Interviewer: How does a nanobody grip helices that mix greasy side chains with charged ones? The target is Protein S100 from teleost fish, and both chains are numbered sequentially, without antibody numbering.

Target: MSQLETAMAILMQSFDKYACAEGNKCTLTKSELKTLMETELPSFMKNAKDQGEVDKLMKALDHNGDGEVDFNEFVVLVAAMTCVCHDRCPKK

Starting nanobody: QVQLVESGGGSVQAGGSLRLSCAASGYIDRLLAIGWFRQAPGKEREGVAALFGGGGLIYYADSVKGRFTVSLDNAKNTVYLQMNSLKPEDTALYYCAAIKVVPGPSGGKVLEFYWGQGTQVTVSA

Modelled complex:
């Protein structure tokens, strides 16, 4: 398996670890997203008062407005963070 | 849809401080990220610091960690970059940038990036 295929598998596994808990649905609730961020993104600084900030992040990602983040929306977050860290952001 | 206007750049001696401001306006609800990039002459542009979701996640480049602080004033829709212990290598054009998630042409989700015009920071030895 190539490095890229391995990275994709790790990305899916990281999401599923927090999202695939109950029933037939694999989406992140607010609390699951918070736990994922705290556990899997330790190099990013987090505020101690993060309840409203997690709400804002959910709102920015949750295009469908259902209060949960699906895998597609999670990938969008990862893409944005990666672009900022490595300056892969498009110029206008 | 999103306008970003930077201010606060200038010249300072090494060891000094500056605070940059970026006033955001337009359609600014649900910003995924807002932050700062810089480009020194002859160098690639680099990310400096950014807030995701109003500060739930904060990025700092290793070169500025501990010296620079990014913050957001929600009431003024203004993001700040407090730059302390400035070094000549911090000399650059500093840009404010914002990121939104928007519907793409095929109905999927894409990232849309917004940039300010930049503000110059010059640090003399």
């Amino acid at each position: 398996m190539s490095q890229l295929e391995t990275a994709m598998a790790i990305l899916m596994q990281s999401f599923d670890k927090y999202a695939c808990a109950e029933g037939n649905k694999c989406t992140l609730t607010k609390s699951e997203l918070k736990t994922l961020m705290e556990t899997e993104l330790p190099s990013f600084m987090k505020n101690a008062k993060d309840q409203g900030e997690v709400d804002k992040l959910m709102k920015a990602l949750d295009h469908n407005g259902d209060g949960e983040v699906d895998f597609n929306e999670f990938v969008v977050l990862v893409a944005a963070m990666t672009c900022v860290c490595h300056d892969r952001c498009p110029k206008k | 849809q999103v306008q970003l206007v930077e201010s606060g750049g200038g010249s300072v001696q090494a060891g000094g401080s500056l605070r940059l401001s970026c006033a955001a306006s337009g359609y600014i609800d649900r910003l995924l990220a807002i932050g700062w990039f810089r480009q020194a002459p002859g160098k690639e542009r680099e990310g400096v610091a950014a807030l995701f979701g109003g500060g739930g996640l904060i990025y700092y480049a290793d070169s500025v960690k501990g010296r620079f602080t990014v913050s957001l004033d929600n009431a003024k829709n203004t993001v700040y970059l407090q730059m302390n212990s400035l070094k000549p290598e911090d000399t650059a054009l500093y840009y404010c940038a914002a990121i939104k998630v928007v519907p793409g042409p095929s109905g999927g989700k894409v990232l849309e990036f917004y940039w300010g015009q930049g503000t110059q920071v010059t640090v003399s030895a």

Designer: It has to cover hydrophobic surface without burying charges unpaired. All structures and binding effects here are computed, not measured in a laboratory.

Interviewer: What does L32T+I58L+P103A+K109R do, across all three CDR loops?

Designer: The calculation strongly disfavors it and gives no reliable pose. Originally, binder L32 rests on target A60 and L61, I58 on target M45, and K109 pairs with target E73, while P103 has no steady contact. No single change can be blamed.

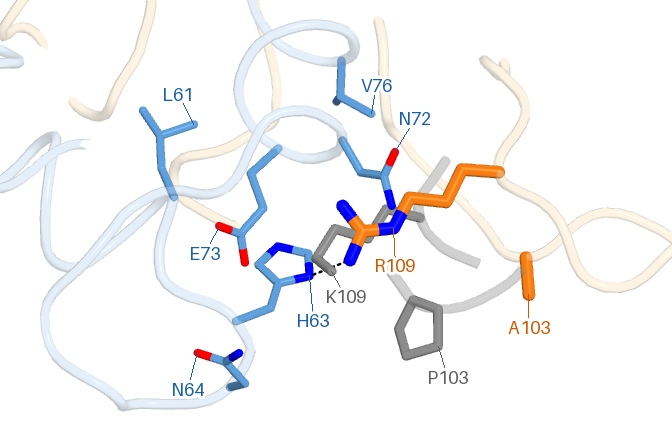
K109R and P103A near target H63, E73 and V76, with old side chains gray, new ones orange and target residues blue. In every panel, a dashed line is a polar contact in that particular model; the text counts only contacts that most of the models share.

Interviewer: And L111F alone, in CDR3?

Designer: It is predicted to impair binding severely. The leucine lies against target V76, A79 and A80. Phenylalanine yields no trustworthy pose, perhaps because a rigid ring fits that helix face poorly.

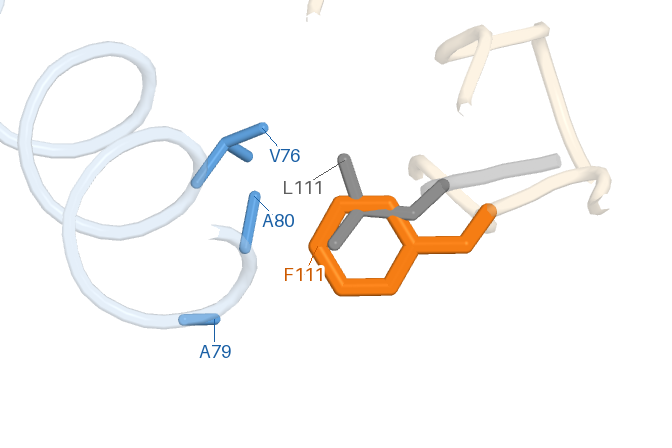
L111F with target V76, A79 and A80.

Interviewer: What about G53Y+G55P+L57N+V101Q?

Designer: This variant is heavily disfavored, its placement uncertain. Binder L57 contacts target M37, L41, F44, K46 and M81, and V101 meets target V76. Polar replacements could spoil that largely greasy packing, but losing the flexible CDR2 glycines might also matter.

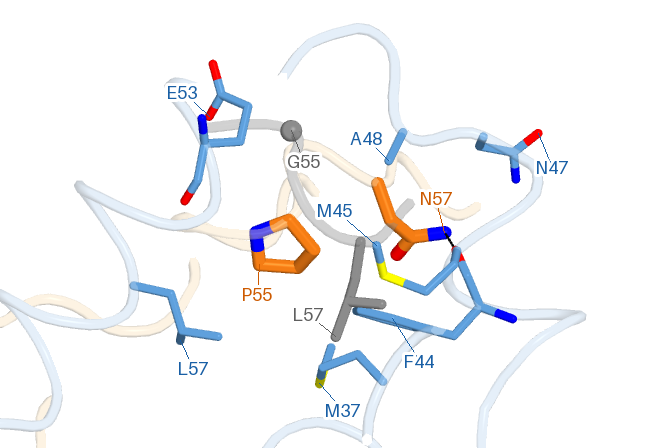
L57N and G55P near target M37, F44, M45 and E53.

Interviewer: How does G56L fare, in CDR2?

Designer: Predicted binding is essentially unchanged. Where glycine hardly reached the target, leucine contacts its M37, M45, A48, E53, V54 and L57 and makes a backbone hydrogen bond with its K46. Meanwhile, binder I58 switches its backbone bond from target M45 to F44. There is room here, but filling it brings no clear gain.

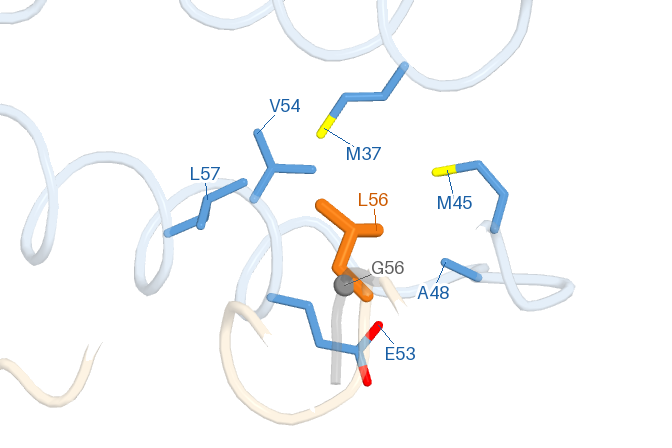
G56L among target M37, M45, V54 and L57.

Interviewer: And F52L+G55V+V102P+F113L?

Designer: The calculation disfavors it sharply and cannot place it confidently. Binder F52 covers target A80, M81 and V84, and F113 covers target C83, C89 and P90. Shrinking those rings may cost packing, though the valine and proline could also distort their loops.

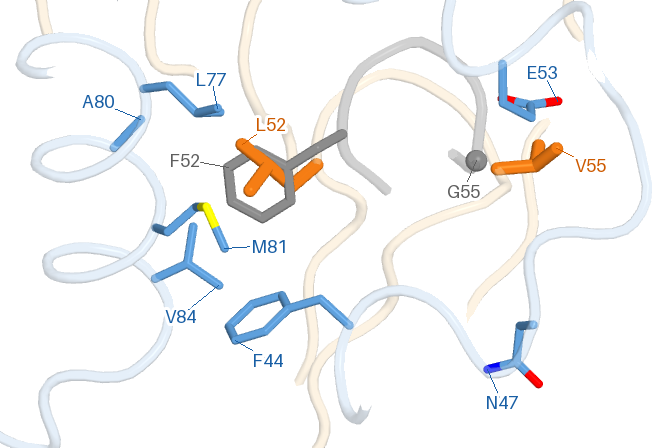
F52L and G55V near target E53, A80, M81 and V84.

Interviewer: What happens with F52L+I58T+P103R+K109R?

Designer: A large impairment of binding is predicted, without a dependable pose. Binder F52 again loses its ring, and the partners of target M45 and E73 change too, so the cause remains unresolved.

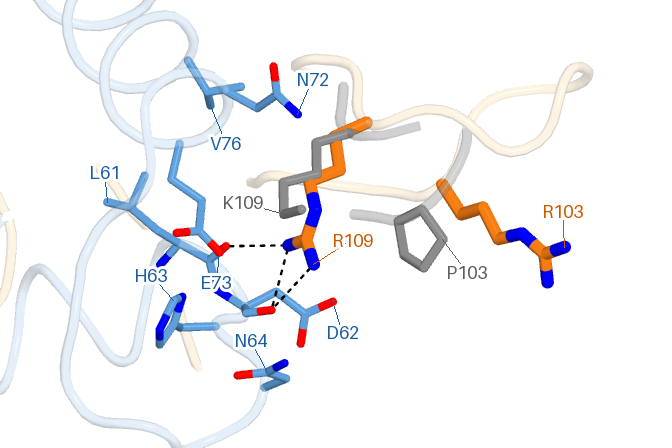
K109R and P103R near target D62, H63 and E73.

Interviewer: Take L57K+V101L+L111Y+F113Y.

Designer: It is strongly disfavored, with no credible pose. All these binder positions touch hydrophobic surface. Lysine near target M37 and F44 could bury an unpaired charge, and the tyrosines add hydroxyls needing partners, but these are untested explanations.

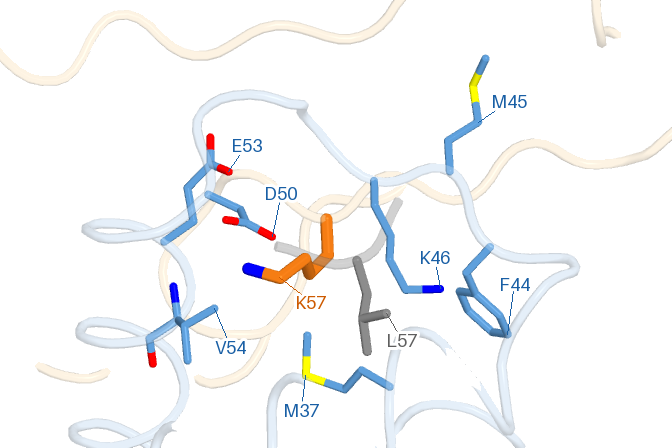
L57K laid onto the earlier design's pose, near target M37, F44 and M45.

Interviewer: What does G53N do by itself, in CDR2?

Designer: It is predicted to impair binding. Glycine only grazes the target, whereas asparagine presses on target K56 and hydrogen-bonds to its backbone. However, binder N74 loses its bond to that lysine, and I58 loses packing on target M45. The new bond apparently fails to compensate.

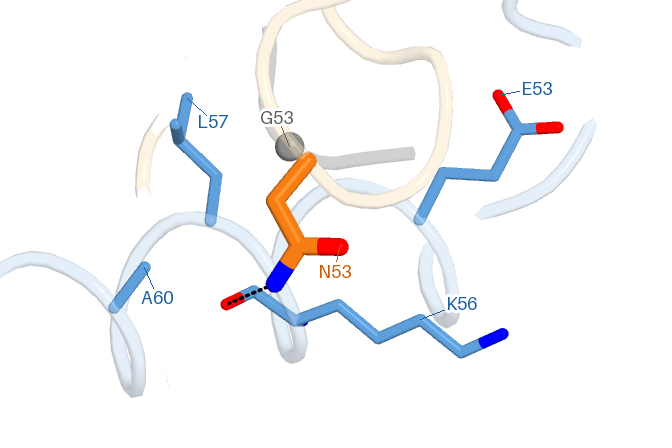
G53N beside target E53, K56 and L57.

Interviewer: And nearby G55R?

Designer: The calculation disfavors it. Arginine forms a salt bridge with target E53, which glycine scarcely touched. Elsewhere, binder F37 leaves target D87, and binder E44 approaches that like charge. An exposed salt bridge may be worth too little to offset this.

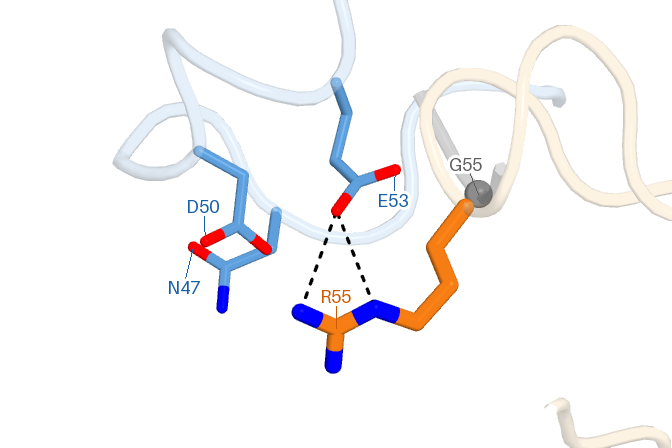
G55R with target N47, D50 and E53.

Interviewer: How about G56I+V102I+P103L+K109R?

Designer: Predicted binding stays about level. Binder I56 fills the space by target M37, M45 and V54, R109 retains the salt bridge to target E73, and I102 and L103 add little contact. Binder I58 and Y60 lose their packing on target M45, so gains and losses may cancel.

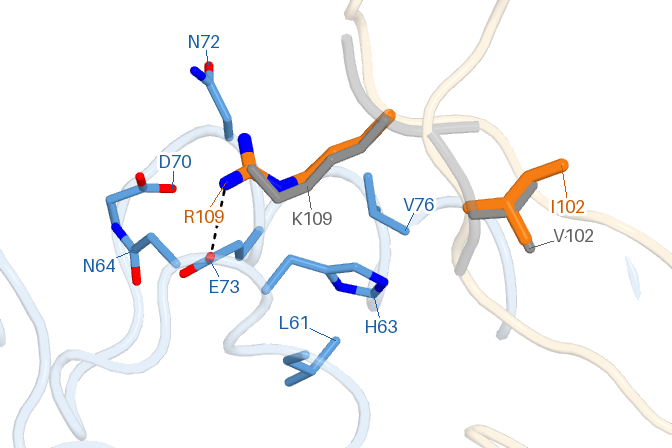
K109R and V102I near target H63, E73 and V76.

Interviewer: What about V101L alone, in CDR3?

Designer: This is predicted to impair binding. Valine sits against target V76, and leucine gives no reliable pose. Its extra length may fit badly despite the similar chemistry.

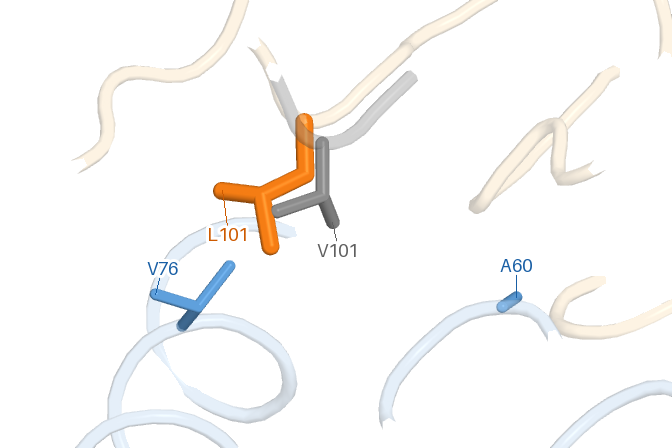
V101L with target A60 and V76.

Interviewer: And F113G, in the same loop?

Designer: The calculation strongly disfavors it, leaving the pose uncertain. Glycine removes the ring covering target C83, C89 and P90, and may also loosen CDR3.

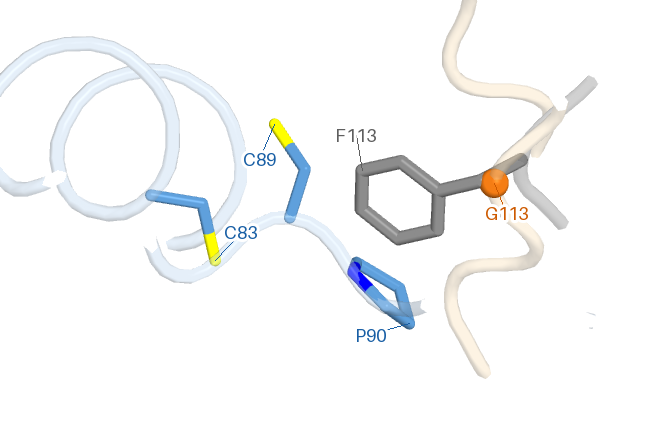
F113G with target C83, C89 and P90.

Interviewer: What comes of G56I+I58T+V102I+G108L?

Designer: It is predicted to improve binding and replaces the start as the best design so far, with all four changes carried forward. Binder I56 nestles against target M37, M45, E53, V54 and L57. T58 makes a backbone bond with target F44, where I58 bonded to M45. L108 and I102 brush target N72 and H63 respectively, and K109 gains a backbone bond to N72, though binder R45 loses its salt bridge with target D87. G56I and V102I also appeared in a neutral variant, and no change is isolated, so credit belongs to the combination.

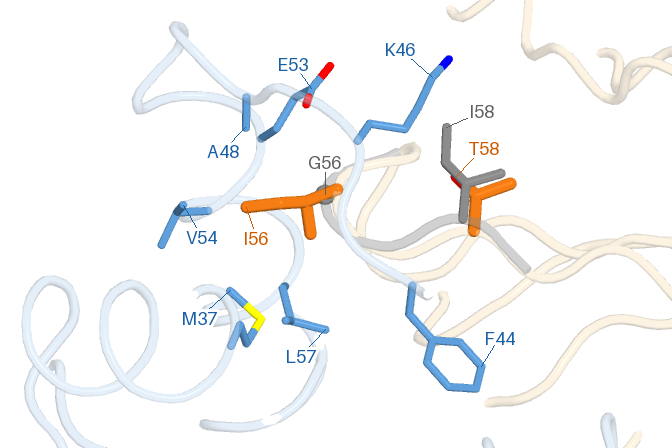
G56I and I58T near target M37, F44, K46 and V54.

Interviewer: On that design, what does Y59A do in CDR2?

Designer: The calculation favors it, and it is kept in the best design so far. Alanine gives up tyrosine's contact with target C85 but still touches F44 and V84. Binder A50 now reaches target V84, F52 reaches target L77, and E44 meets target R88, while I99 leaves target A80. Removing the ring plausibly lets its neighbors settle closer.

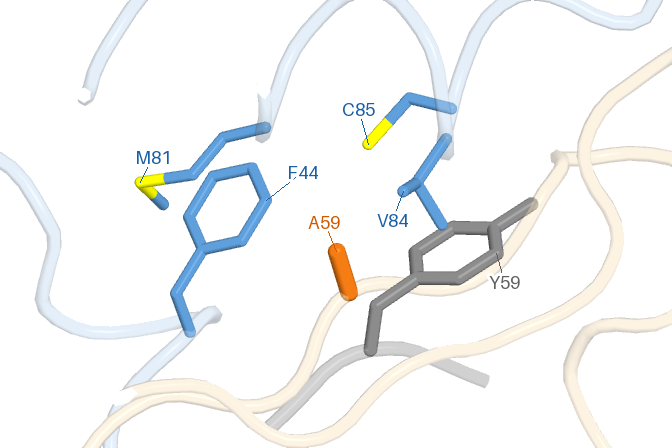
Y59A with target F44, V84 and C85.

Interviewer: And F52V+G54Y+L57Y+K109Q?

Designer: Binding is predicted to be greatly impaired, and no convincing pose emerges. The variant alters binder F52 and L57, which both press on target M81, enlarges a loop glycine, and removes the charge paired with target E73. Any of these could contribute.

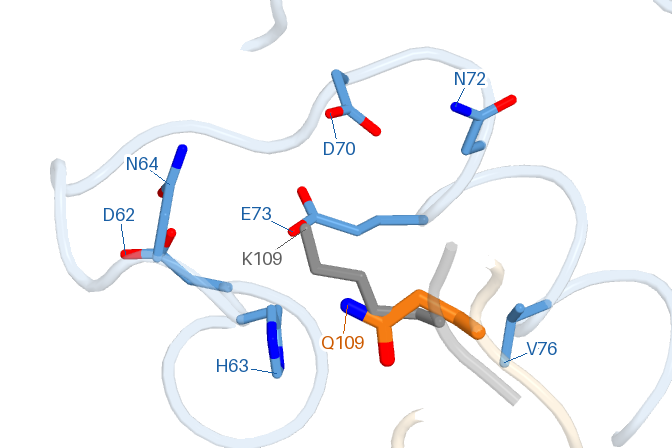
K109Q near target N72, E73 and V76.

Interviewer: What about G53A?

Designer: It is disfavored by the calculation. The methyl adds contact with target K56 and L57, but binder N74 loses its hydrogen bond to target K56, and R30 its bond to the target K59 backbone. Even a small side chain seems to disturb this edge.

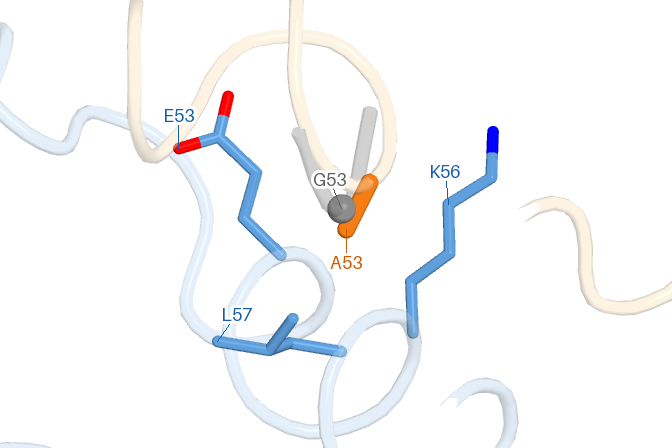
G53A beside target E53, K56 and L57.

Interviewer: How does G53Q+P103H+L108N+K109S fare?

Designer: The calculation weighs heavily against it and offers no secure pose. Binder L108 had rested on target N72, and serine cannot reproduce K109's salt bridge to target E73. Binder G53 is replaced too, so the effects cannot be separated.

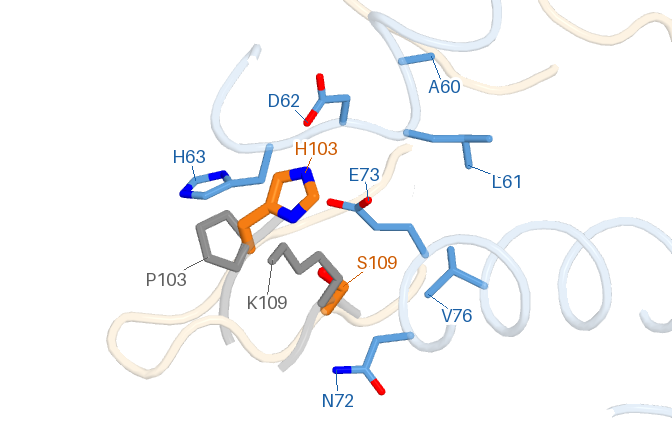
K109S and P103H near target H63, N72 and E73.

Interviewer: And L32Y, in CDR1?

Designer: It is predicted to impair binding substantially. Leucine fits against target A60 and L61. Tyrosine may be too bulky there, though without a reliable pose that remains an inference.

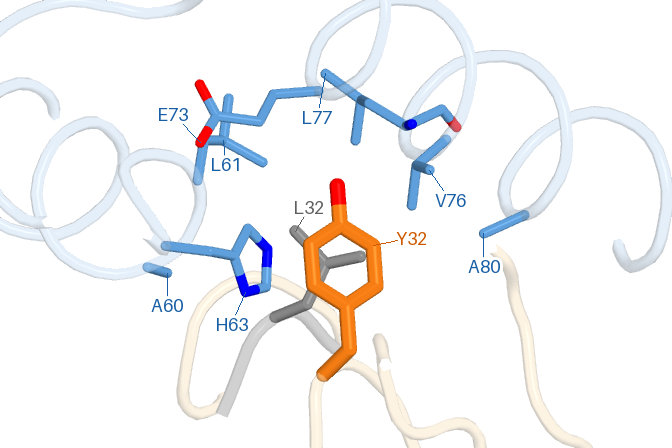
L32Y near target A60, L61 and L77.

Interviewer: What does G53H do?

Designer: The calculation strongly disfavors it. Histidine contacts target K56 and A60, while binder L32 loses A60, and binder R30 and N74 lose their hydrogen bonds to the target. Asparagine and alanine also cost the N74 bond, suggesting that side chains here crowd out existing interactions.

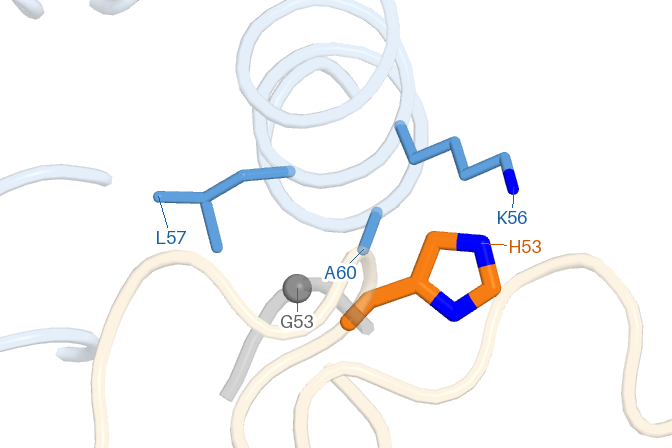
G53H with target K56, L57 and A60.

Interviewer: Which design is best overall?

Designer: G56I+I58T+Y59A+V102I+G108L, which is predicted to bind far better than the start, with moderate confidence in its interface.

Final nanobody: QVQLVESGGGSVQAGGSLRLSCAASGYIDRLLAIGWFRQAPGKEREGVAALFGGGILTAYADSVKGRFTVSLDNAKNTVYLQMNSLKPEDTALYYCAAIKVIPGPSGLKVLEFYWGQGTQVTVSA

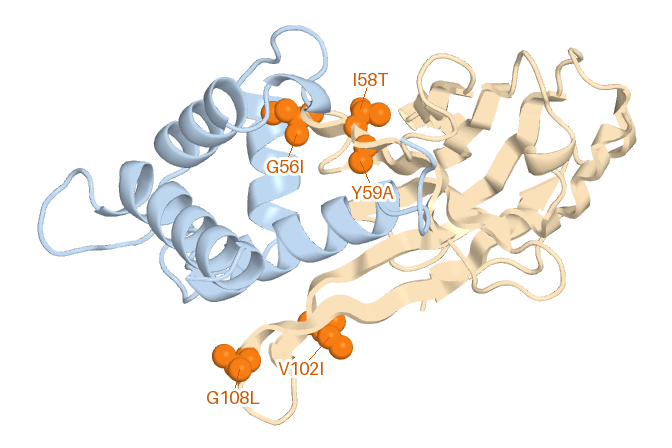
The final complex, with the target pale blue, the binder pale orange and changed side chains as orange spheres.

Interviewer: What does this target want from a binder?

Designer: The predictions favor closely fitted hydrophobic side chains. Binder F52, I56 and L57 cover the patch around target M37, F44, M45, L77 and M81, with a small alanine at binder position 59. Binder L32, V101 and L111 meet target A60, L61, V76 and A80, and each does better than the larger replacement tried alone.

Around that core, the modelled design pairs binder K109 with target E73 and binder E44 with target R88. Binder R30, T58 and N74 hydrogen-bond to target K59, F44 and K56 respectively.

The predictions argue against replacing binder G53, putting arginine at 55, or stripping F113 to glycine, although its starting contacts are not evident in the final model. They favor added contacts only when the surrounding fit survives.